# Side-chain substitutions in a minibinder for NarJ

The target was the probable nitrate reductase molybdenum cofactor assembly chaperone NarJ from Bacillus subtilis.

Target sequence: MNTTDRQITFSALSCLLSYPDEEWRAELPDWKALIQEIGNRQIREKLLHFFETSASYSPEALIEHYVYTFDFGKKTNMYVTYFNSGEQRERGIELLHLKNTYEQSGFLPTEKELPDYLPLMLEFAAAAEIEAARSVFEKYLSNVRELASRLEKNDSIYAELLHVLLAALENIGVRESVEGAVQA

Starting binder sequence: SKKAEIERLLKRIESEPDPDAREAVREFIAAVQNGDLDLTEDEIERGVQFIIAYFKIRKRAARRWYRQ

Backbone model:
């Protein structure tokens, strides 16, 4: 996957996984124009298909689906470290690690978003160097797979976007952590 | 025709609020008119739409990150 395809794919995923308000809908033609230029056919076609699926919903129904899925859904929320078992202290360590990863790449958040908020992680992966993009997702590949699986069981249209994310992560070389492996 | 398509696109971009996007589109079209780019009508329109969308993405990303 070349740099342009990565930037478009991860930026589009960040936007499409955000709350589907009027601004979100107004931006869809621009995202379609960018997505049509993605070289990877499978990723391009799946992203374009999401537009068709989301268009079958009224704006109100799409917002209700989003809120039901990500705000009220058990274990289908946008905070990637939430799926890790353990105490709030352990999650605090994970959040600090992500924050340090962003800062080491020169990315300082301007909003009060938690470091494990998936749209924030996706925007980082679109904008940062490819090694940094890999490193932010390497520890959480199983979490992303679990979210995709749960969305699929719930018949959520957002399952397709998580499958695109998994394909994109594979295409940039993100692999599950291997015991004994040291990441740079 | 390419000439008619170019005239239509140049008129259309005058309503684009982002001055950097307008300038990038004008530069792209000048390269087509100068023969530096040999593109079909459809490719010219797609290129203009791509440039406009690209600048909107950059502005969106700038709101999330303070960069140095």
């Amino acid at each position: 996957m070349n740099t342009t395809d990565r930037q478009i794919t991860f930026s589009a995923l960040s936007c499409l996984l955000s709350y589907p308000d009027e601004e979100w809908r107004a931006e869809l033609p621009d995202w379609k124009a960018l997505i049509q230029e993605i070289g990877n056919r499978q990723i391009r076609e799946k992203l374009l298909h999401f537009f068709e699926t989301s268009a079958s919903y009224s704006p109100e129904a799409l917002i209700e689906h989003y809120v039901y899925t990500f705000d009220f859904g058990k274990k289908t929320n946008m905070y990637v470290t939430y799926f890790n078992s353990g105490e709030q202290r352990e999650r605090g360590i994970e959040l600090l690690h992500l924050k340090n990863t962003y800062e080491q790449s020169g990315f300082l958040p301007t909003e009060k978003e938690l470091p494990d908020y998936l749209p924030l992680m996706l925007e980082f992966a679109a904008a940062a160097e490819i090694e940094a993009a890999r490193s932010v997702f390497e520890k959480y590949l199983s979490n992303v797979r679990e979210l995709a699986s749960r969305l699929e069981k719930n018949d959520s249209i957002y399952a397709e976007l998580l499958h695109v994310l998994l394909a994109a992560l594979e295409n940039i070389g993100v692999r599950e952590s291997v015991e004994g492996a040291v990441q740079a | 025709s390419k000439k008619a398509e170019i005239e239509r696109l140049l008129k259309r971009i005058e309503s684009e609020p982002d001055p950097d996007a307008r300038e990038a589109v004008r530069e792209f079209i000048a390269a087509v008119q100068n023969g530096d780019l040999d593109l079909t009508e459809d490719e010219i329109e797609r290129g203009v739409q791509f440039i406009i969308a690209y600048f909107k993405i950059r502005k969106r990303a700038a709101r999330r990150w303070y960069r140095q």

All structures and binding effects described here were predicted by computation, and none was measured.

## 1. Binder positions 64 and 65

If R to Q at position 64 and W to L at position 65 were made together, the binder was predicted to bind about as well as the starting design, which served as the template. Glutamine lost the salt bridge to target E113 but kept the main-chain hydrogen bond with target T110. Leucine still occupied the hydrophobic pocket lined by target Y102, F107, P109, L120 and F124. New hydrogen bonds to target E123 may have offset the losses. Neither substitution was retained.

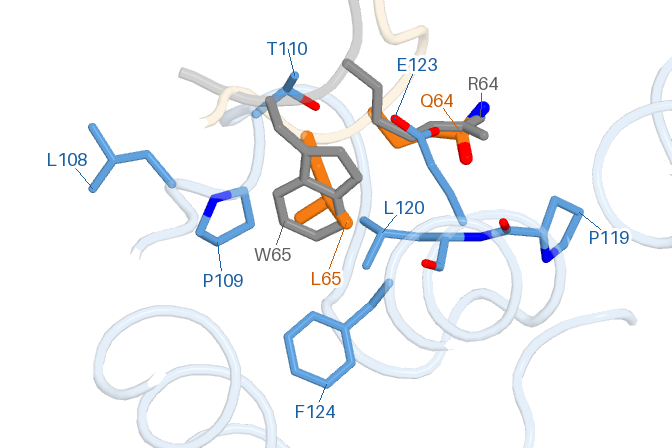
R to Q at position 64 and W to L at position 65, with old side chains in gray, new ones in orange, and target residues including T110, L120 and E123 in blue. Each close-up shows one of several predicted models, with close polar atoms joined by dashes; the text goes by what most predictions agree on, which may be fewer bonds.

## 2. Binder positions 63 and 67

R to E at position 63 and R to L at position 67: predicted binding held steady against the template. Position 63 lost its backbone hydrogen bond to target T110, and position 67 no longer rested against target F107. These contacts appeared dispensable, even with the charge reversed at 63. The template was unchanged.

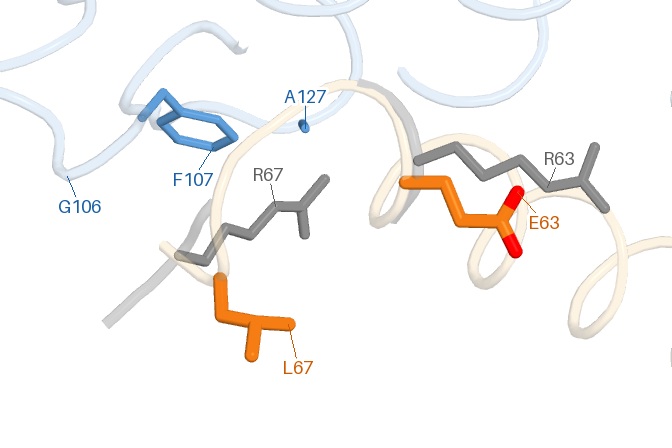
R to E at position 63 and R to L at position 67, with target G106, F107 and A127.

## 3. Binder positions 60 and 63

With R to F at position 60 and R to K at position 63, predicted binding weakened greatly, and the candidate was dropped. Binder R60 had formed a salt bridge with target E27, which an uncharged ring cannot reproduce. That loss was a plausible cause, but the candidate could not be placed reliably on the target, and the two effects were not separated.

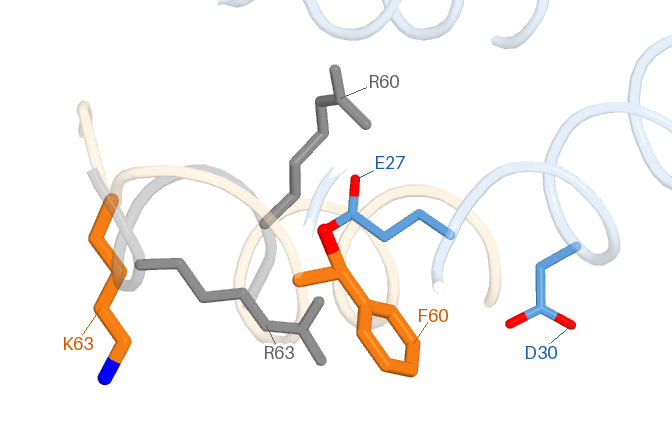
R to F at position 60 and R to K at position 63, with the old binder laid onto the new pose and target E27 and D30 shown.

## 4. Binder positions 59 and 65

The main point about K to R at position 59 with W to L at position 65 was that the pair weakened the predicted interaction. Binder K59 had made no lasting contact, whereas W65 had filled the hydrophobic pocket. The new binding geometry was uncertain, and leucine had been tolerated in candidate 1, so the contacts offered no clear explanation. The template stood.

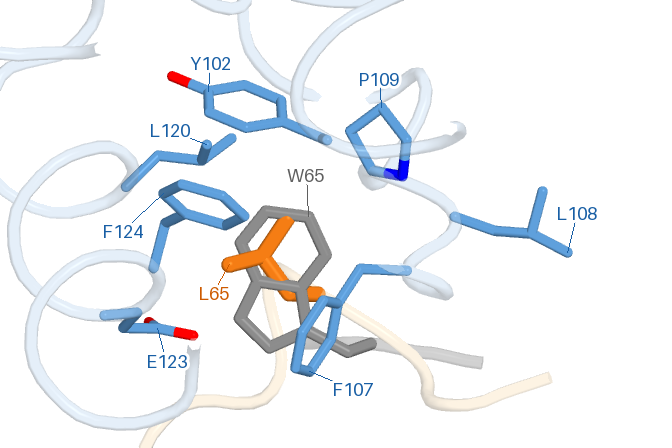
W to L at position 65 among target Y102, F107, L120 and F124.

## 5. Binder positions 53, 60 and 65

If A to G at position 53, R to K at position 60 and W to F at position 65 were combined, the binder was expected to bind far worse. Binder A53 had lain against target D30 and L34. Glycine removes that methyl group and tends to destabilize helices, while the other substitutions conserved charge and aromatic character. This made glycine a suspect, though it was not tested alone and no dependable complex emerged. The candidate was set aside.

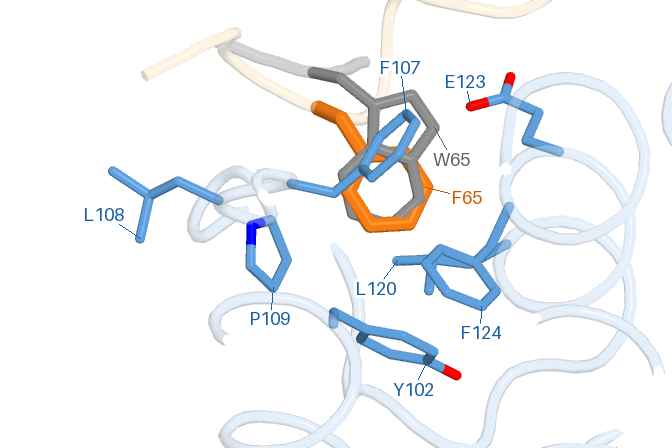
W to F at position 65, with target Y102, F107, P109 and F124.

## 6. Binder position 46

R to K at position 46: computed binding deteriorated relative to the template. The arginine, on the binder's third helix, had formed a salt bridge with target E37. Lysine kept the charge but left the binder's placement uncertain, suggesting that the longer reach or forked hydrogen-bonding group of arginine also mattered. Arginine stayed.

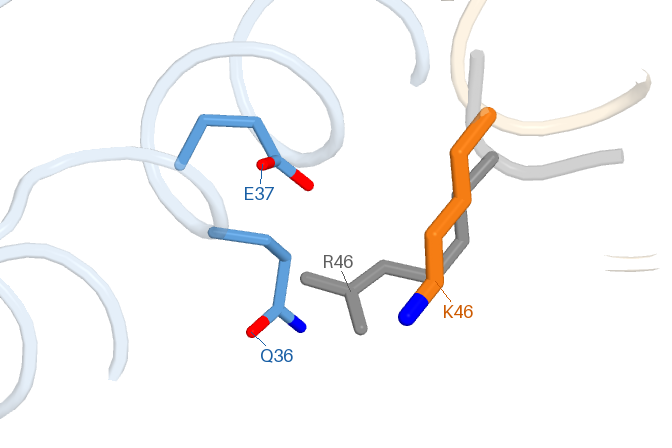
R to K at position 46 beside target Q36 and E37.

## 7. Binder position 46

With R to N at position 46, predicted binding fell sharply. Asparagine is short and neutral and cannot form the salt bridge to target E37. No trustworthy arrangement was obtained, but a larger penalty than for lysine was consistent with losing both charge and reach. The substitution was rejected.

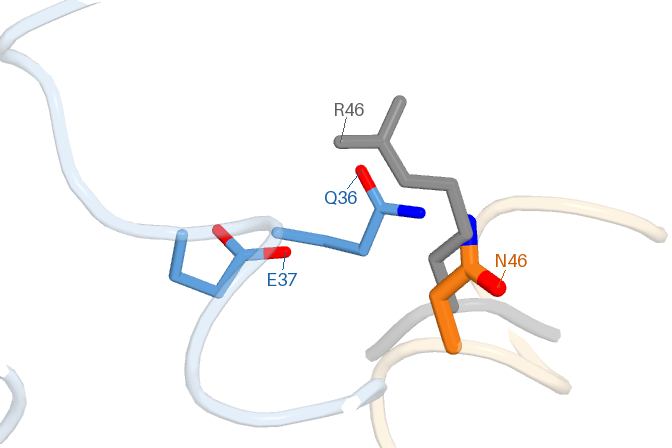
R to N at position 46 beside target Q36 and E37.

## 8. Binder positions 1, 15 and 65

What mattered about S to N at position 1, S to D at position 15 and W to L at position 65 was that they left the predicted interaction much as it was. Positions 1 and 15 had no consistent target contact before or after. Leucine kept most of the pocket contacts, though not those with target L108 and L120. Binder R64 lost its salt bridge to target E113 while binder R60 gained one to target E23, perhaps an even exchange. Nothing was carried forward.

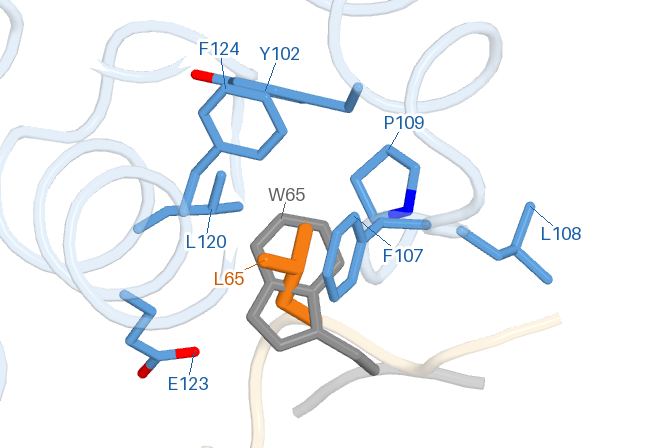
W to L at position 65, with target F107, P109, E123 and F124.

## 9. Binder positions 56, 59 and 65

If K to R at positions 56 and 59 accompanied W to L at position 65, the binder was predicted to bind about equally well, so the template remained. Binder R56 preserved the salt bridge to target D30, R59 found no lasting partner, and L65 sat in the hydrophobic pocket. Only position 56 distinguished this candidate from candidate 4, and the contacts did not show why it fared better.

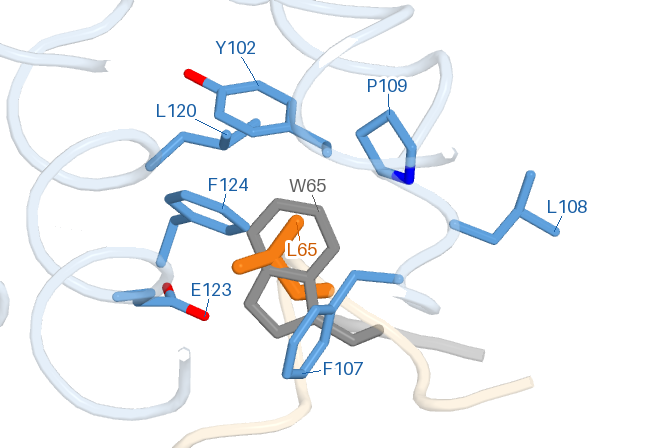
W to L at position 65, with target Y102, F107, L120 and E123.

## 10. Binder positions 46, 61 and 63

R to Y at position 46, A to K at position 61 and R to K at position 63: predicted binding deteriorated severely against the template. Tyrosine removed the charge that had paired with target E37, and lysine at 61 added bulk and charge where alanine had only grazed target E123. The modelled complex was too uncertain to divide the blame, and the candidate was discarded.

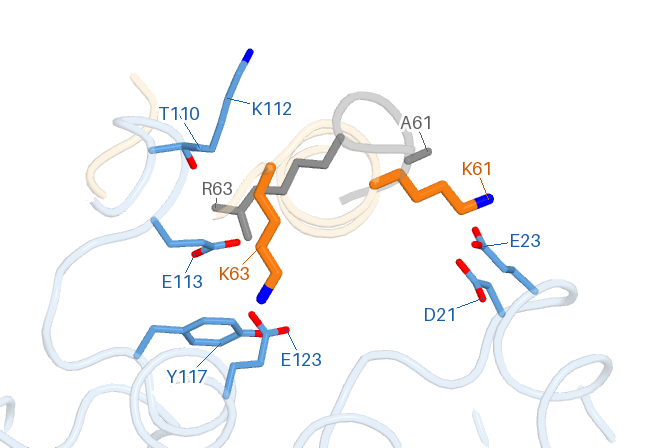
A to K at position 61 and R to K at position 63, with the old binder laid onto the new pose and target residues including E23, T110, E113 and E123.

## 11. Binder position 46

With R to Y at position 46 alone, predicted binding again weakened greatly, and the template was kept. This substitution was thus sufficient for a loss like that of candidate 10. The binder had no well-defined placement, but the results for lysine, asparagine and tyrosine all pointed to a need for arginine opposite target E37.

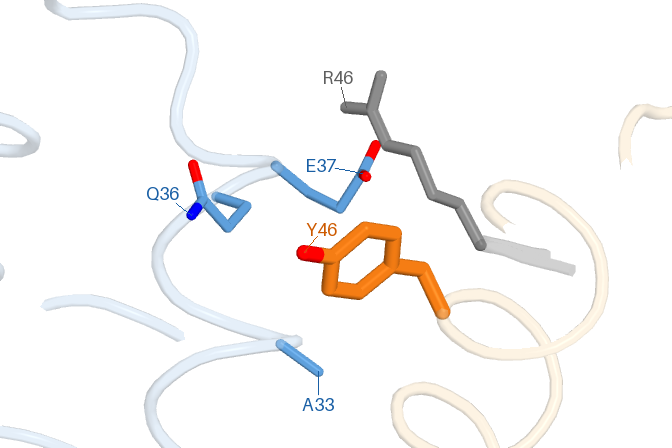
R to Y at position 46, with target A33, Q36 and E37.

## 12. Binder position 57

The thing to know about I to M at position 57 was that it greatly strengthened the predicted interaction. From the third helix, isoleucine had touched target W31 and L34. Methionine kept both and also reached target Q7, I8 and S11. Its longer, unbranched and flexible side chain probably filled space between the target's helices that isoleucine could not, outweighing small losses elsewhere, such as the hydrogen bond from binder R64 to target S14. This candidate became the template.

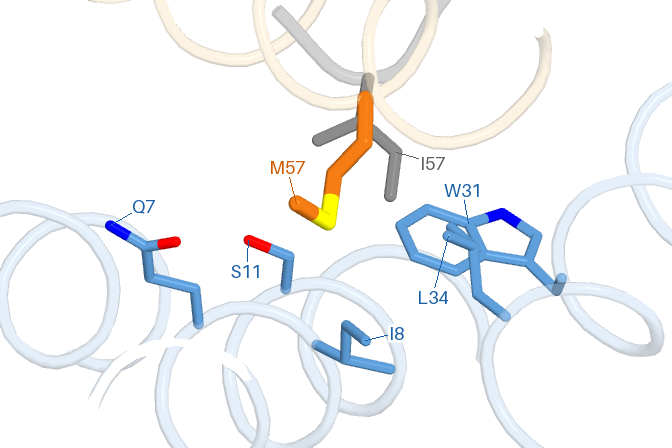
I to M at position 57 among target Q7, I8, S11, W31 and L34.

## 13. Binder positions 60 and 65

If R to K at position 60 and W to F at position 65 were added, the binder was expected to bind slightly better. Lysine kept the salt bridge to target E27 while giving up packing against target E27 and W31. Phenylalanine stayed in the pocket and exchanged a contact with target E123 for one with Y102, arguably a better partner for a nonpolar ring. Neither could be credited separately, and both entered the template. Their tolerance here cast further suspicion on the glycine of candidate 5, although that candidate had lacked M57.

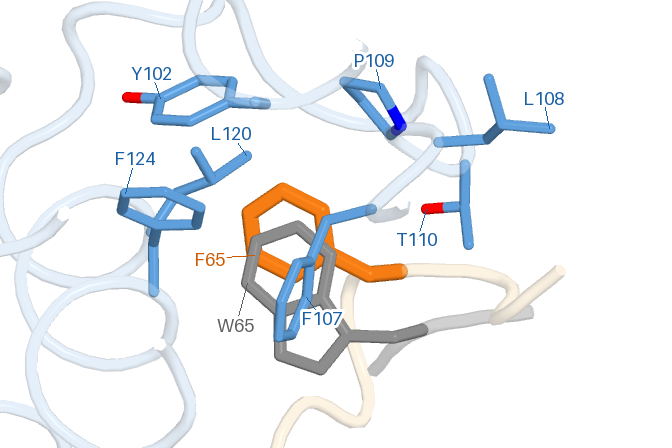
W to F at position 65, with target Y102, F107, L108, L120 and F124.

## 14. Binder positions 49, 58 and 61

Q to D at position 49, R to Q at position 58 and A to I at position 61: predicted binding improved over the template. Position 49 only brushed target A33 in either form. Binder Q58 formed a hydrogen bond with target Q7, which arginine had scarcely reached. Binder I61 lay against target Q7, A126 and A127, where alanine had made no stable contact. The larger nonpolar side chain plausibly covered more surface, though its share was not isolated. All three were carried forward.

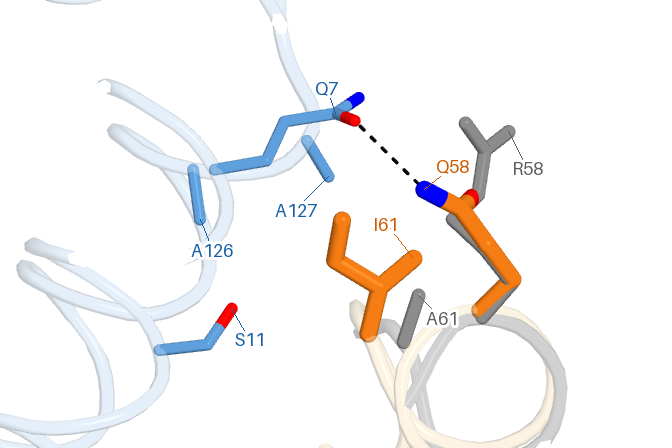
R to Q at position 58 and A to I at position 61, with target Q7, S11, A126 and A127.

## 15. Binder positions 56, 58 and 66

With K to R at position 56, Q to Y at position 58 and Y to G at position 66, modelled binding weakened. Binder R56 kept the salt bridge to target D30 but not the packing. Position 58 lost its hydrogen bond to target Q7, although binder Y54 gained one. Glycine retained the main-chain bond with target L108 but lacked the ring that had covered target L108 and T110. Any of these losses could have contributed, and the template stood.

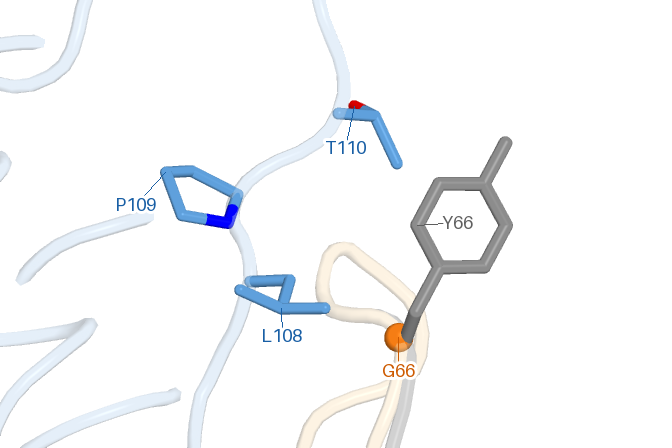
Y to G at position 66 beside target L108, P109 and T110.

## 16. Binder position 58

The essential result for Q to V at position 58 was that it left the predicted interaction about the same. Valine made no persistent target contact, so the hydrogen bond to target Q7 appeared to contribute little, and its loss was an unlikely explanation for candidate 15. Glutamine was retained.

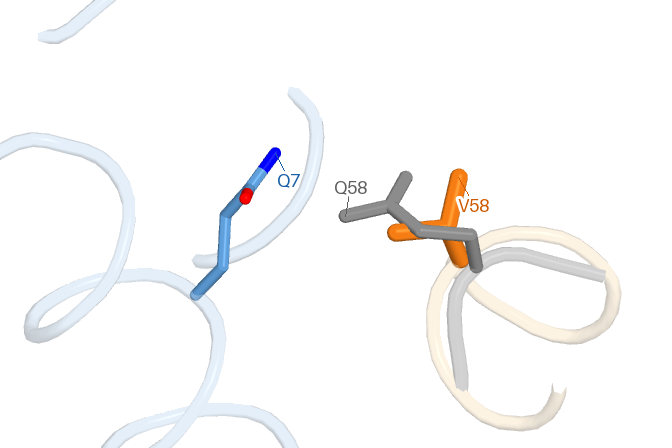
Q to V at position 58, with target Q7.

## 17. Binder positions 61 and 66

If I to A at position 61 and Y to G at position 66 were made, the binder was predicted to bind worse. Alanine gave up the contacts with target Q7, A126 and A127, and glycine again kept only the main-chain bond to target L108. Both candidates containing G66 fared worse, suggesting that tyrosine helped by covering the target or steadying the binder's strand, but it was never replaced alone. Neither substitution was adopted.

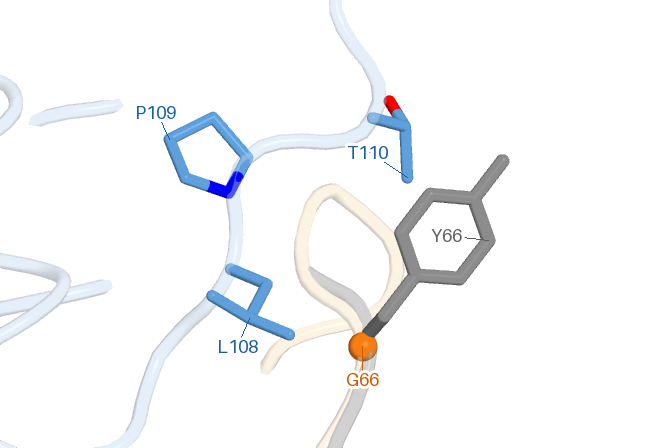
Y to G at position 66, with target L108, P109 and T110.

## The resulting design

Candidate 14 was the best overall and was predicted to bind far better than the starting design. It carried Q to D at position 49, I to M at position 57, R to Q at position 58, R to K at position 60, A to I at position 61 and W to F at position 65.

Final binder sequence: SKKAEIERLLKRIESEPDPDAREAVREFIAAVQNGDLDLTEDEIERGVDFIIAYFKMQKKIARRFYRQ

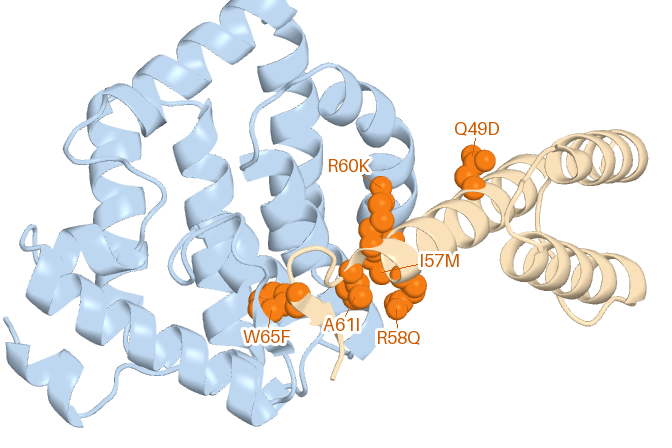
The whole final complex, with the target in pale blue, the binder in pale orange, and side chains that differ from the start as orange spheres.

## What NarJ wanted from a binder

Along the binder's third helix, the predictions favored a nonpolar face flanked by positive charges. Methionine at 57, reaching target Q7, I8, S11, W31 and L34, gave the clearest gain. Binder F50 and A53 lay against target L34, and isoleucine at 61 extended the face to target A126 and A127. Target E37 was best served by arginine at 46, whereas either lysine or arginine could pair with target D30 from position 56 and with target E27 from position 60.

Beyond the helix, the favored design paired the backbone of binder R64 and Y66 with target T110 and L108 and placed a hydrophobic side chain at 65 in the pocket around target F107, L120 and F124. Phenylalanine held that place in the best design, although tryptophan and usually leucine were accommodated. Binder positions 58 and 67 appeared permissive.

The predictions argued most directly against replacing binder R46. On the weaker evidence of combined substitutions, they also disfavored glycine at 53 or 66, an uncharged ring at 60, and a return to alanine at 61.